Editing a minibinder against baseplate assembly protein W

The target is baseplate assembly protein W.

Target sequence: MSGRGNTTTEPTNGVNMLGMDRNTGKPLSGVDHICQSIVDILTTPLGTRVMLPEYGSKLFDLVDNPTDPSLAMRIMMESAGAIARWEPRVRIDRINVLAVDIGKITILIIATDIETQQRLEFNNMELIF

Starting minibinder: DEKLKEIVKELKKQGLDQVLILSVLAFMEGNEDEYDEPYDAYFKKYGFTKKDVKKLAKKLKKKYKVKKFTPKEILEAVLN

Predicted structure:
């Protein structure tokens, strides 16, 4: 589903499946491709890509189920840094940690596509570890 | 804490986004070791170096004579 991102509610982002359009076999649209890239970056532990060991994020090491504000801050900072490093098409404007559960982080991300200046809203991005 | 809210408001007026403000506040508290992640790519995107962030944090710490904020206070100030 190509979420236009700018006005959508949470159901249209497609993040829960970590998916692309399987029915057509074609790459996702620009916004959906960026969404998939962000999910891939955030859910890939550092060192798992043999040819590119710095790819990914440290979120895997942060996943647990606390009520600790310090954890939320660490998740926000790690996410922003990893996306900035590995997804050059967007600028991150806002990150909110909505929930942290066993094996799952749910975040809200507001970003801007640098080339088109389009606002991208990922209101309920579920990161499965 | 009213001082923390004023600091965040001032940083927003300077054009800093949420994550950069969070980074400045973490450096003000001396928690750079806990948050000493390689954020160079993020800082570079906004035209800052880690040293610039540290200098800004020092300036604000002296200006407002603050001693310490808890992670909860920092998060609430940045999210609101």

Nothing here has been measured: every structure and every effect on binding is a model's prediction.

1. What does Q18N, in the binder's second helix, do to the starting design, our first reference? Result: predicted affinity falls sharply. Gln18 hydrogen-bonds to the backbone of target Ile95, in a strand. Asparagine offers the same amide on a shorter arm, but this design cannot be placed on the target with confidence, so its contacts offer no explanation.

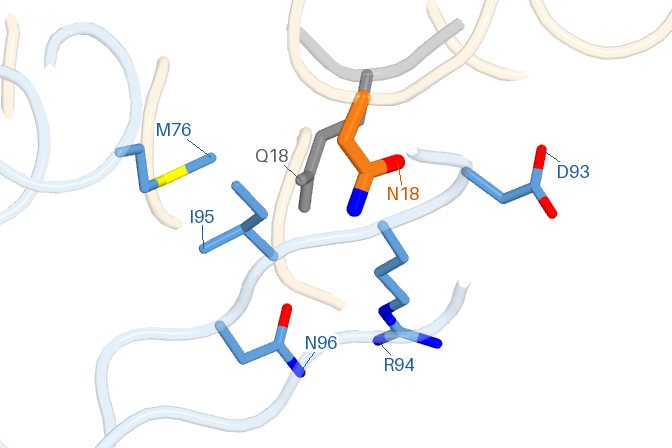
Q18N near target Arg94, Ile95 and Asn96, with the old side chain gray, the new one orange and target residues blue. Dashes in these pictures mark polar contacts in a single prediction; the discussion ignores those that don't recur across predictions.

2. How does D17N fare in the loop just before that helix? Result: it outperforms the reference in silico and replaces it. Either side chain only grazes target Ile92 and Asp93, but removing a negative charge near Asp93 plausibly eases repulsion. Elsewhere, binder Tyr42 gains a hydrogen bond to the target's Ile92 backbone, and the backbone of binder Val78 gains one to target Arg94.

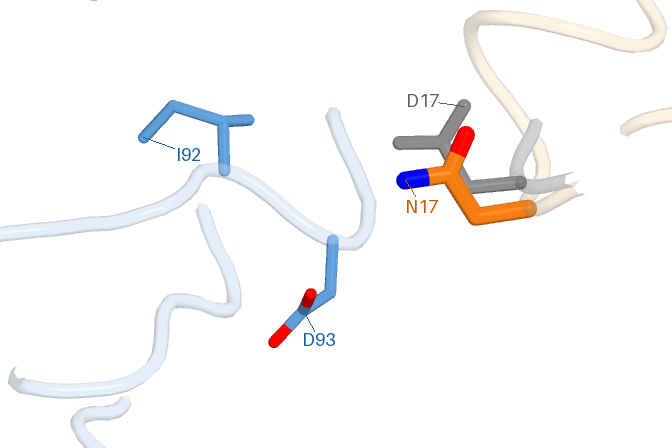
D17N beside target Ile92 and Asp93.

3. What about Q18N together with E34D in a loop and Y39N in the third helix? Result: predicted binding is weaker, and the reference stays. Gln18 packs against target Arg94 and hydrogen-bonds to Asn96 and the Ile95 backbone, whereas Asn18 only brushes Arg94. Binder position 34 loses its faint touch on target Arg74, and position 39 leaves target Met77. The blame cannot be divided among the edits.

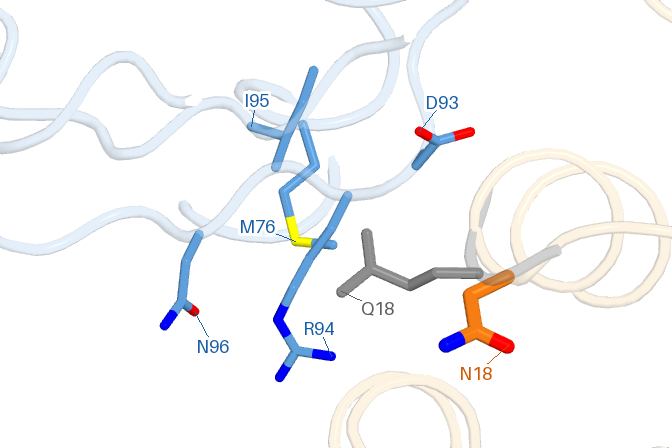
Q18N near target Arg94, Ile95 and Asn96.

4. And Q18N alone, now with Asn17 next door? Result: predicted affinity falls, so the edit is dropped. Asn18 keeps the glutamine's contacts with target Arg94, Ile95 and Asn96, but binder Tyr42 loses its bond to the target's Ile92 backbone. Perhaps the shorter side chain reaches its partners only by shifting the binder.

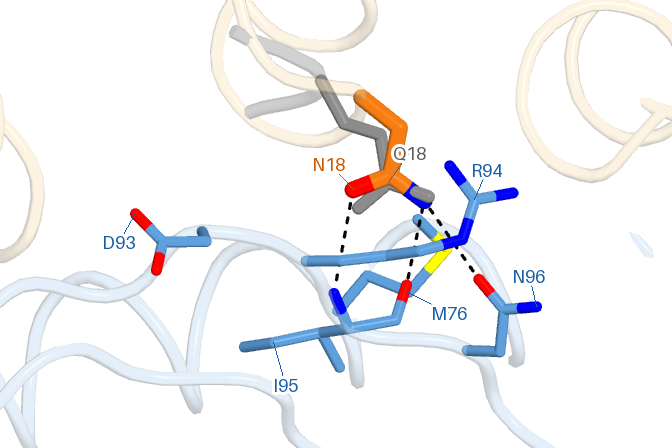
Q18N alongside target residues Asp93 to Asn96.

5. What happens with K45Q in the third helix? Result: predicted binding is stronger, making this the new reference. Like lysine, glutamine rests on target Ala84 and hydrogen-bonds to the Val90 backbone, though it gives up a bond to the Glu87 backbone. Binder Glu34 gains a salt bridge with target Arg74, and binder Tyr39 engages target Glu78. A neutral side chain may sit more comfortably than a positive one near target Arg91.

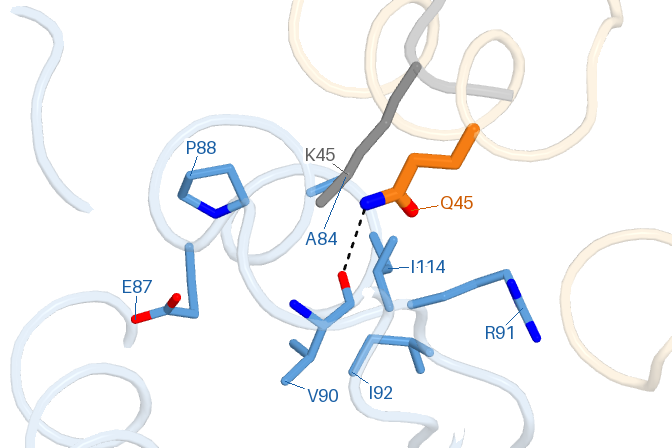
K45Q among target Ala84, Glu87, Val90 and Arg91.

6. How does Q18N do with Gln45 in place? Result: it underperforms in silico, leaving the reference unchanged. Once more Asn18 keeps the contacts with target Arg94, Ile95 and Asn96, while binder Tyr42 loses its hydrogen bond. The repeated outcome suggests that glutamine's extra length suits this stretch of strand.

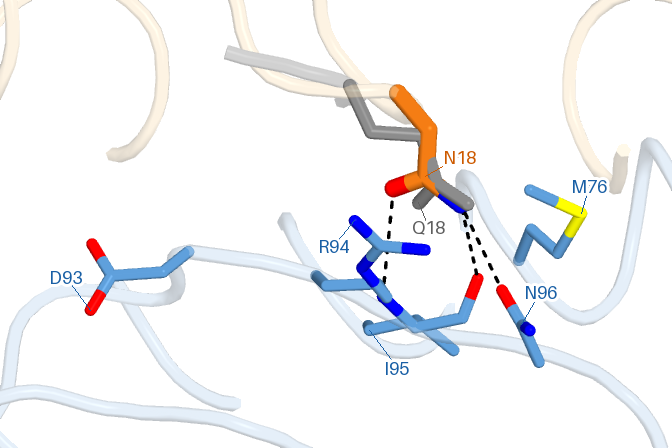
Q18N facing target Arg94, Ile95 and Asn96.

7. What does Y46N do, one position beyond Gln45? Result: predicted affinity is about the same, and the edit is not kept. Tyr46 lies against target Arg91 and hydrogen-bonds to Asp93 and the Ile92 backbone. Asn46 retains only the packing. The lost bonds may matter little, or a new backbone bond between binder Gln18 and target Asp93 may compensate.

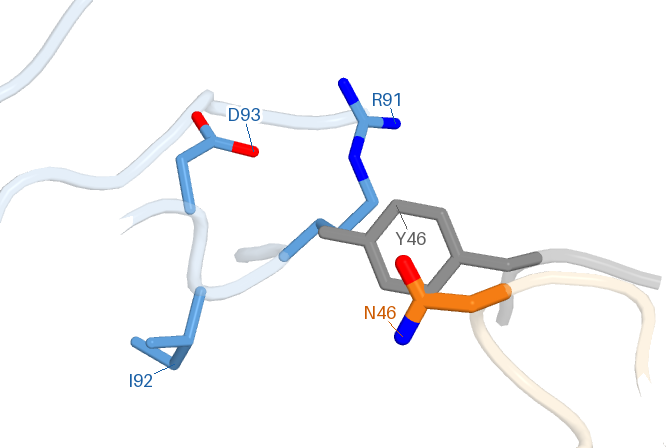
Y46N beside target Arg91, Ile92 and Asp93.

8. How does Y42W fare in the same helix? Result: predicted binding is weaker, so Tyr42 stays. Tyrosine bridges a target helix and strand, packing on Ala80, Ala84 and Ile92 while hydrogen-bonding to the Ile92 backbone. Tryptophan holds on to Ala84 alone, and the salt bridges from binder Glu34 and Asp36 disappear. The larger ring, which has no hydroxyl, probably fits this space poorly.

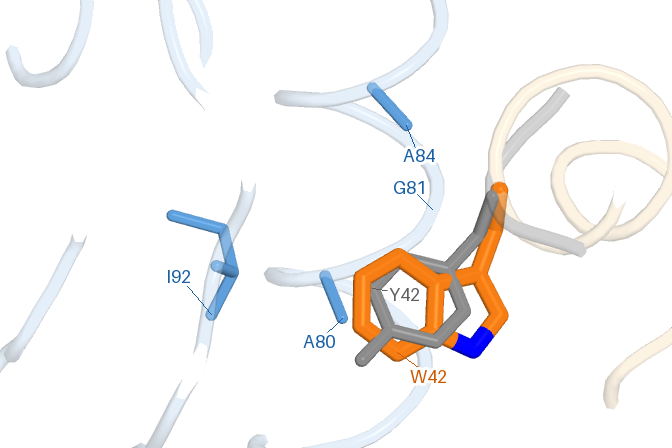
Y42W near target Ala80, Ala84 and Ile92.

9. What comes of combining Y39N and A41I in the third helix with L79N in the fifth? Result: predicted affinity rises, and all three edits enter the reference. Asn39 trades tyrosine's broad contact with target Met77, Glu78 and Gly81 for a hydrogen bond to the Met77 backbone. Ile41 brings more hydrophobic bulk to target Ala84 and Arg85, which alanine already touches. Asn79 bonds through its backbone to target Arg94, which leucine merely skims. No design isolates which edit helps.

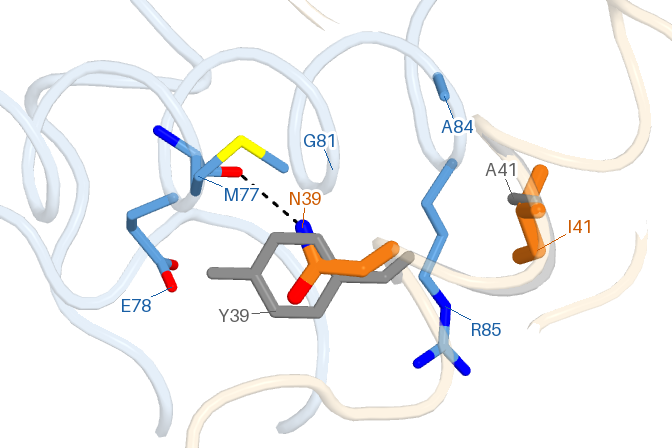
Y39N and A41I along target Met77, Glu78, Gly81, Ala84 and Arg85.

10. What is the effect of D36Y, in the loop before the third helix? Result: the design underperforms in silico and is set aside. Asp36 forms a salt bridge with target Lys58, despite lying near the like-charged Glu78. Tyr36 instead hydrogen-bonds to target Ser70 and packs on Met73, Arg74 and Met77, while binder Tyr35 loses Met77. The new contacts apparently do not repay the lost charge pair and packing.

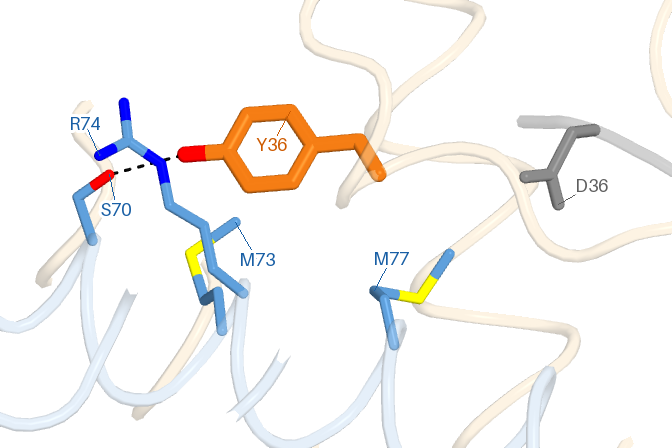
D36Y near target Ser70, Met73, Arg74 and Met77, with the old binder laid onto the new pose.

11. How does Y46A compare with the reference? Result: predicted affinity falls, and tyrosine is retained. Alanine loses the hydrogen bonds to target Ile92 and Asp93 and hardly reaches Arg91. Asparagine also lost those bonds, on an earlier reference, but kept the packing at no clear cost. Together they suggest that contact with Arg91 is the more important job.

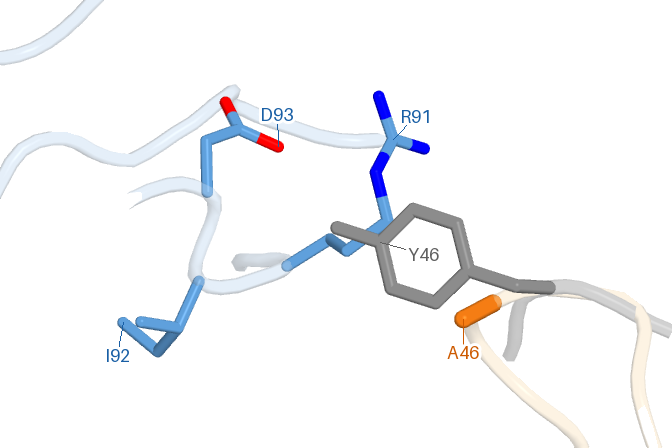
Y46A opposite target Arg91, Ile92 and Asp93.

12. What about P38Q, early in the third helix? Result: predicted binding is weaker, so the reference holds. Pro38 sits against target Gly81 and Arg85. Glutamine keeps Gly81, adds Ala82 and hydrogen-bonds to Glu78, but lets go of Arg85. Proline's compact, rigid ring may suit both this flat patch and the start of a helix.

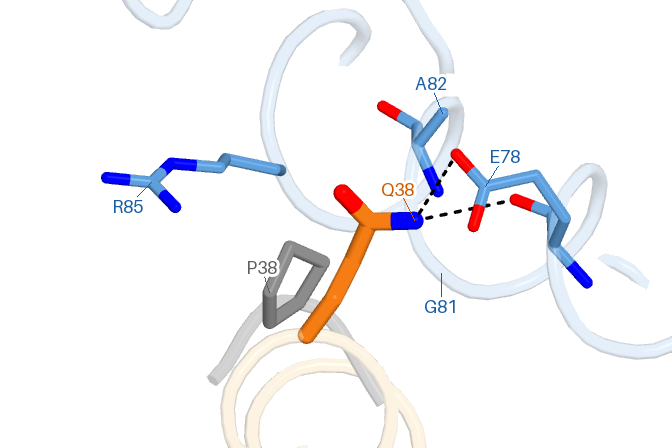
P38Q by target Glu78, Gly81, Ala82 and Arg85.

13. What does V19A do in the second helix? Result: predicted affinity drops steeply, and the edit is discarded. Val19 packs against target Arg94, while alanine makes only glancing contact with Ala80. Binder Asn17 also slips off target Asp93, and binder Asn39 loses its hydrogen bond. Trimming the branched side chain probably leaves a gap between the target's helix and strand.

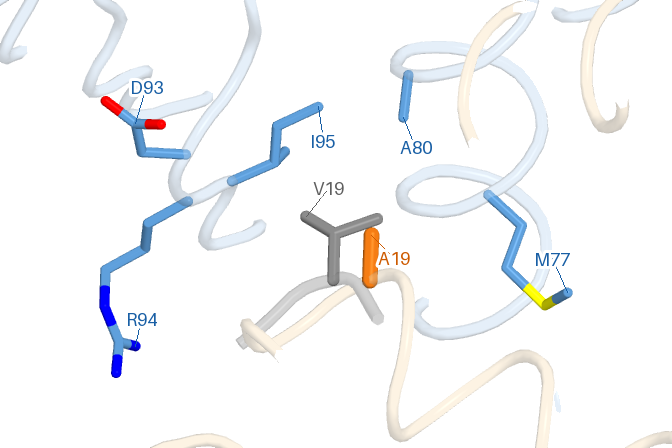
V19A near target Ala80, Arg94 and Ile95.

14. What happens when Q45K restores the original lysine? Result: it underperforms in silico, so Gln45 remains. In this reference, glutamine packs on target Arg91. Lysine instead touches Ala84 and hydrogen-bonds to the backbones of Ala84 and Val90, while binder Pro38 loses target Gly81 and Arg85. This agrees with design 5 and again hints that positive charge is unwelcome here.

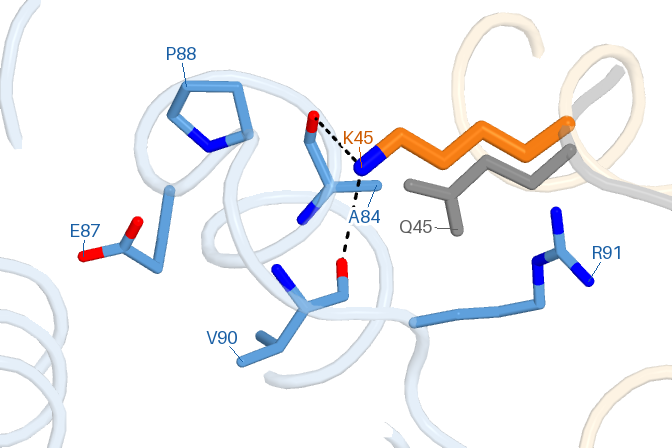
Q45K among target Ala84, Val90 and Arg91.

15. How do the loop edits N17R and Y35M fare alongside N39S? Result: predicted binding is weaker, and none is carried forward. Asn17 rests on target Asp93; arginine forms a salt bridge there but also approaches the positive Arg91. Met35 packs on target Met77 as tyrosine does. Ser39 lacks asparagine's bond to the Met77 backbone. Repulsion or the lost bond could be responsible, but the edits are not tested separately.

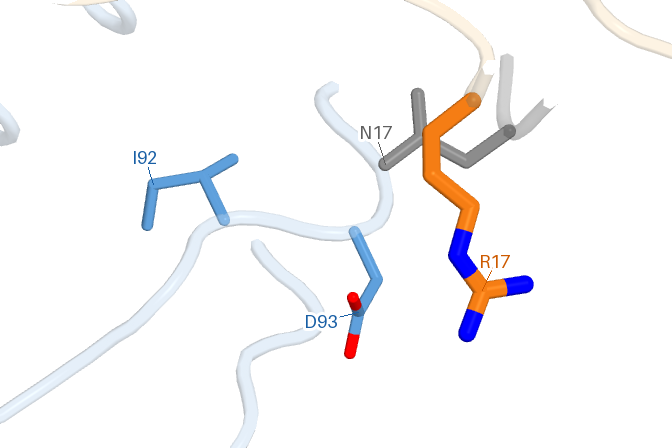
N17R beside target Ile92 and Asp93.

16. What does N31R do, in the loop after the second helix? Result: predicted affinity rises, and this design becomes the reference. Asn31 has no lasting contact with the target, whereas the longer arginine hydrogen-bonds to target Ser70. That bond seems to outweigh the like charge of nearby target Arg74, which binder Glu34 may help offset.

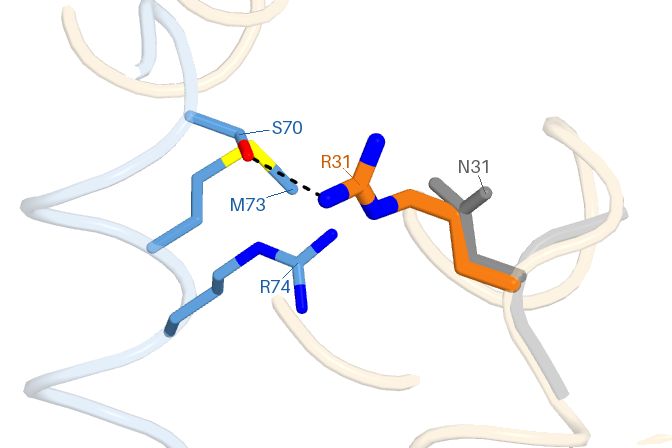
N31R near target Ser70, Met73 and Arg74.

17. How does P71S fare in the fifth helix? Result: predicted binding is essentially unchanged, and the reference keeps proline. Both residues lie against Pro69 and Ser70 in a target loop, so a small side chain appears sufficient, with or without the ring.

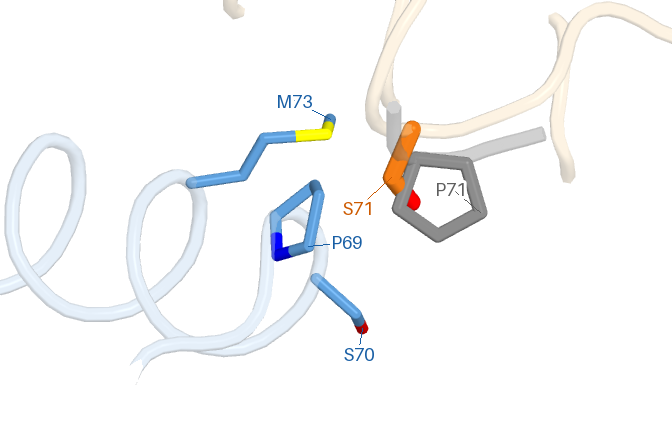
P71S against target Pro69 and Ser70.

18. What is the effect of Q45W? Result: it performs on a par with the reference in silico and is not adopted. Gln45 here contacts target Ala84, whereas tryptophan lies against Arg91 and Ile114. The backbone bond to target Arg94 passes from binder Asn79 to Val78. Position 45 seems to have room for a large neutral residue, without benefiting from it.

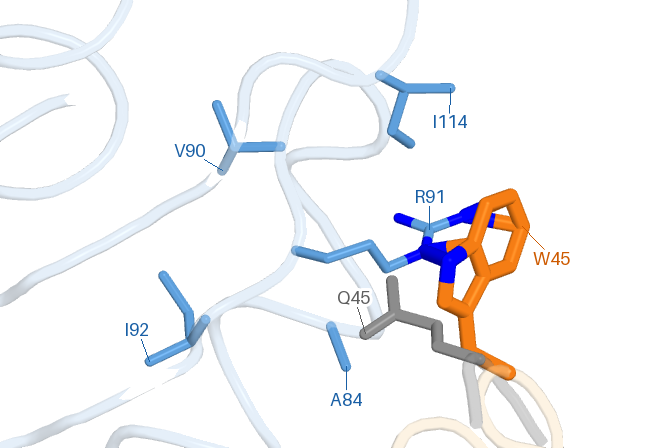
Q45W among target Ala84, Arg91 and Ile114.

The best overall is design 16, carrying D17N, N31R, Y39N, A41I, K45Q and L79N. Its interface is modelled with confidence, and its predicted binding is far stronger than that of the start.

Final sequence: DEKLKEIVKELKKQGLNQVLILSVLAFMEGREDEYDEPNDIYFKQYGFTKKDVKKLAKKLKKKYKVKKFTPKEILEAVNN

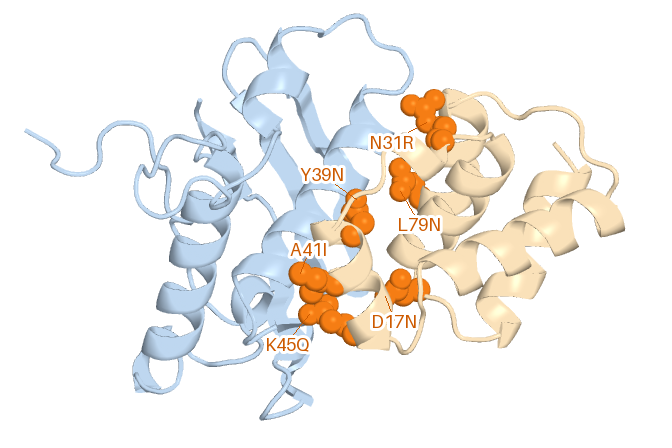
The final complex, with the target pale blue, the binder pale orange and side chains that differ from the start as orange spheres.

What does this target want from a binder? The predictions favor gripping its helix and neighboring strand together. Along the strand, from Arg91 to Asn96, they favor the long amide of binder Gln18, the branched hydrophobic Val19, a neutral Asn17 and enough side chain at position 46 to pack on Arg91. Binder Tyr42 links strand and helix, and position 45 does best uncharged.

On the target helix, binder Leu22, Tyr35, Ile74 and Leu75 cover the methionine patch at Met73 and Met77, though none is edited alone. Compact Pro38 sits over target Gly81, and Asn39, Ile41 and Asn79 are supported only as a group. At the rim, the predictions favor binder Arg31 reaching target Ser70 and binder Asp36 pairing with target Lys58.

The edits to avoid, by these predictions, are shortening binder Gln18 or Val19, cutting Tyr46 to alanine, enlarging Tyr42 or Pro38, swapping Asp36 for tyrosine and putting lysine at position 45.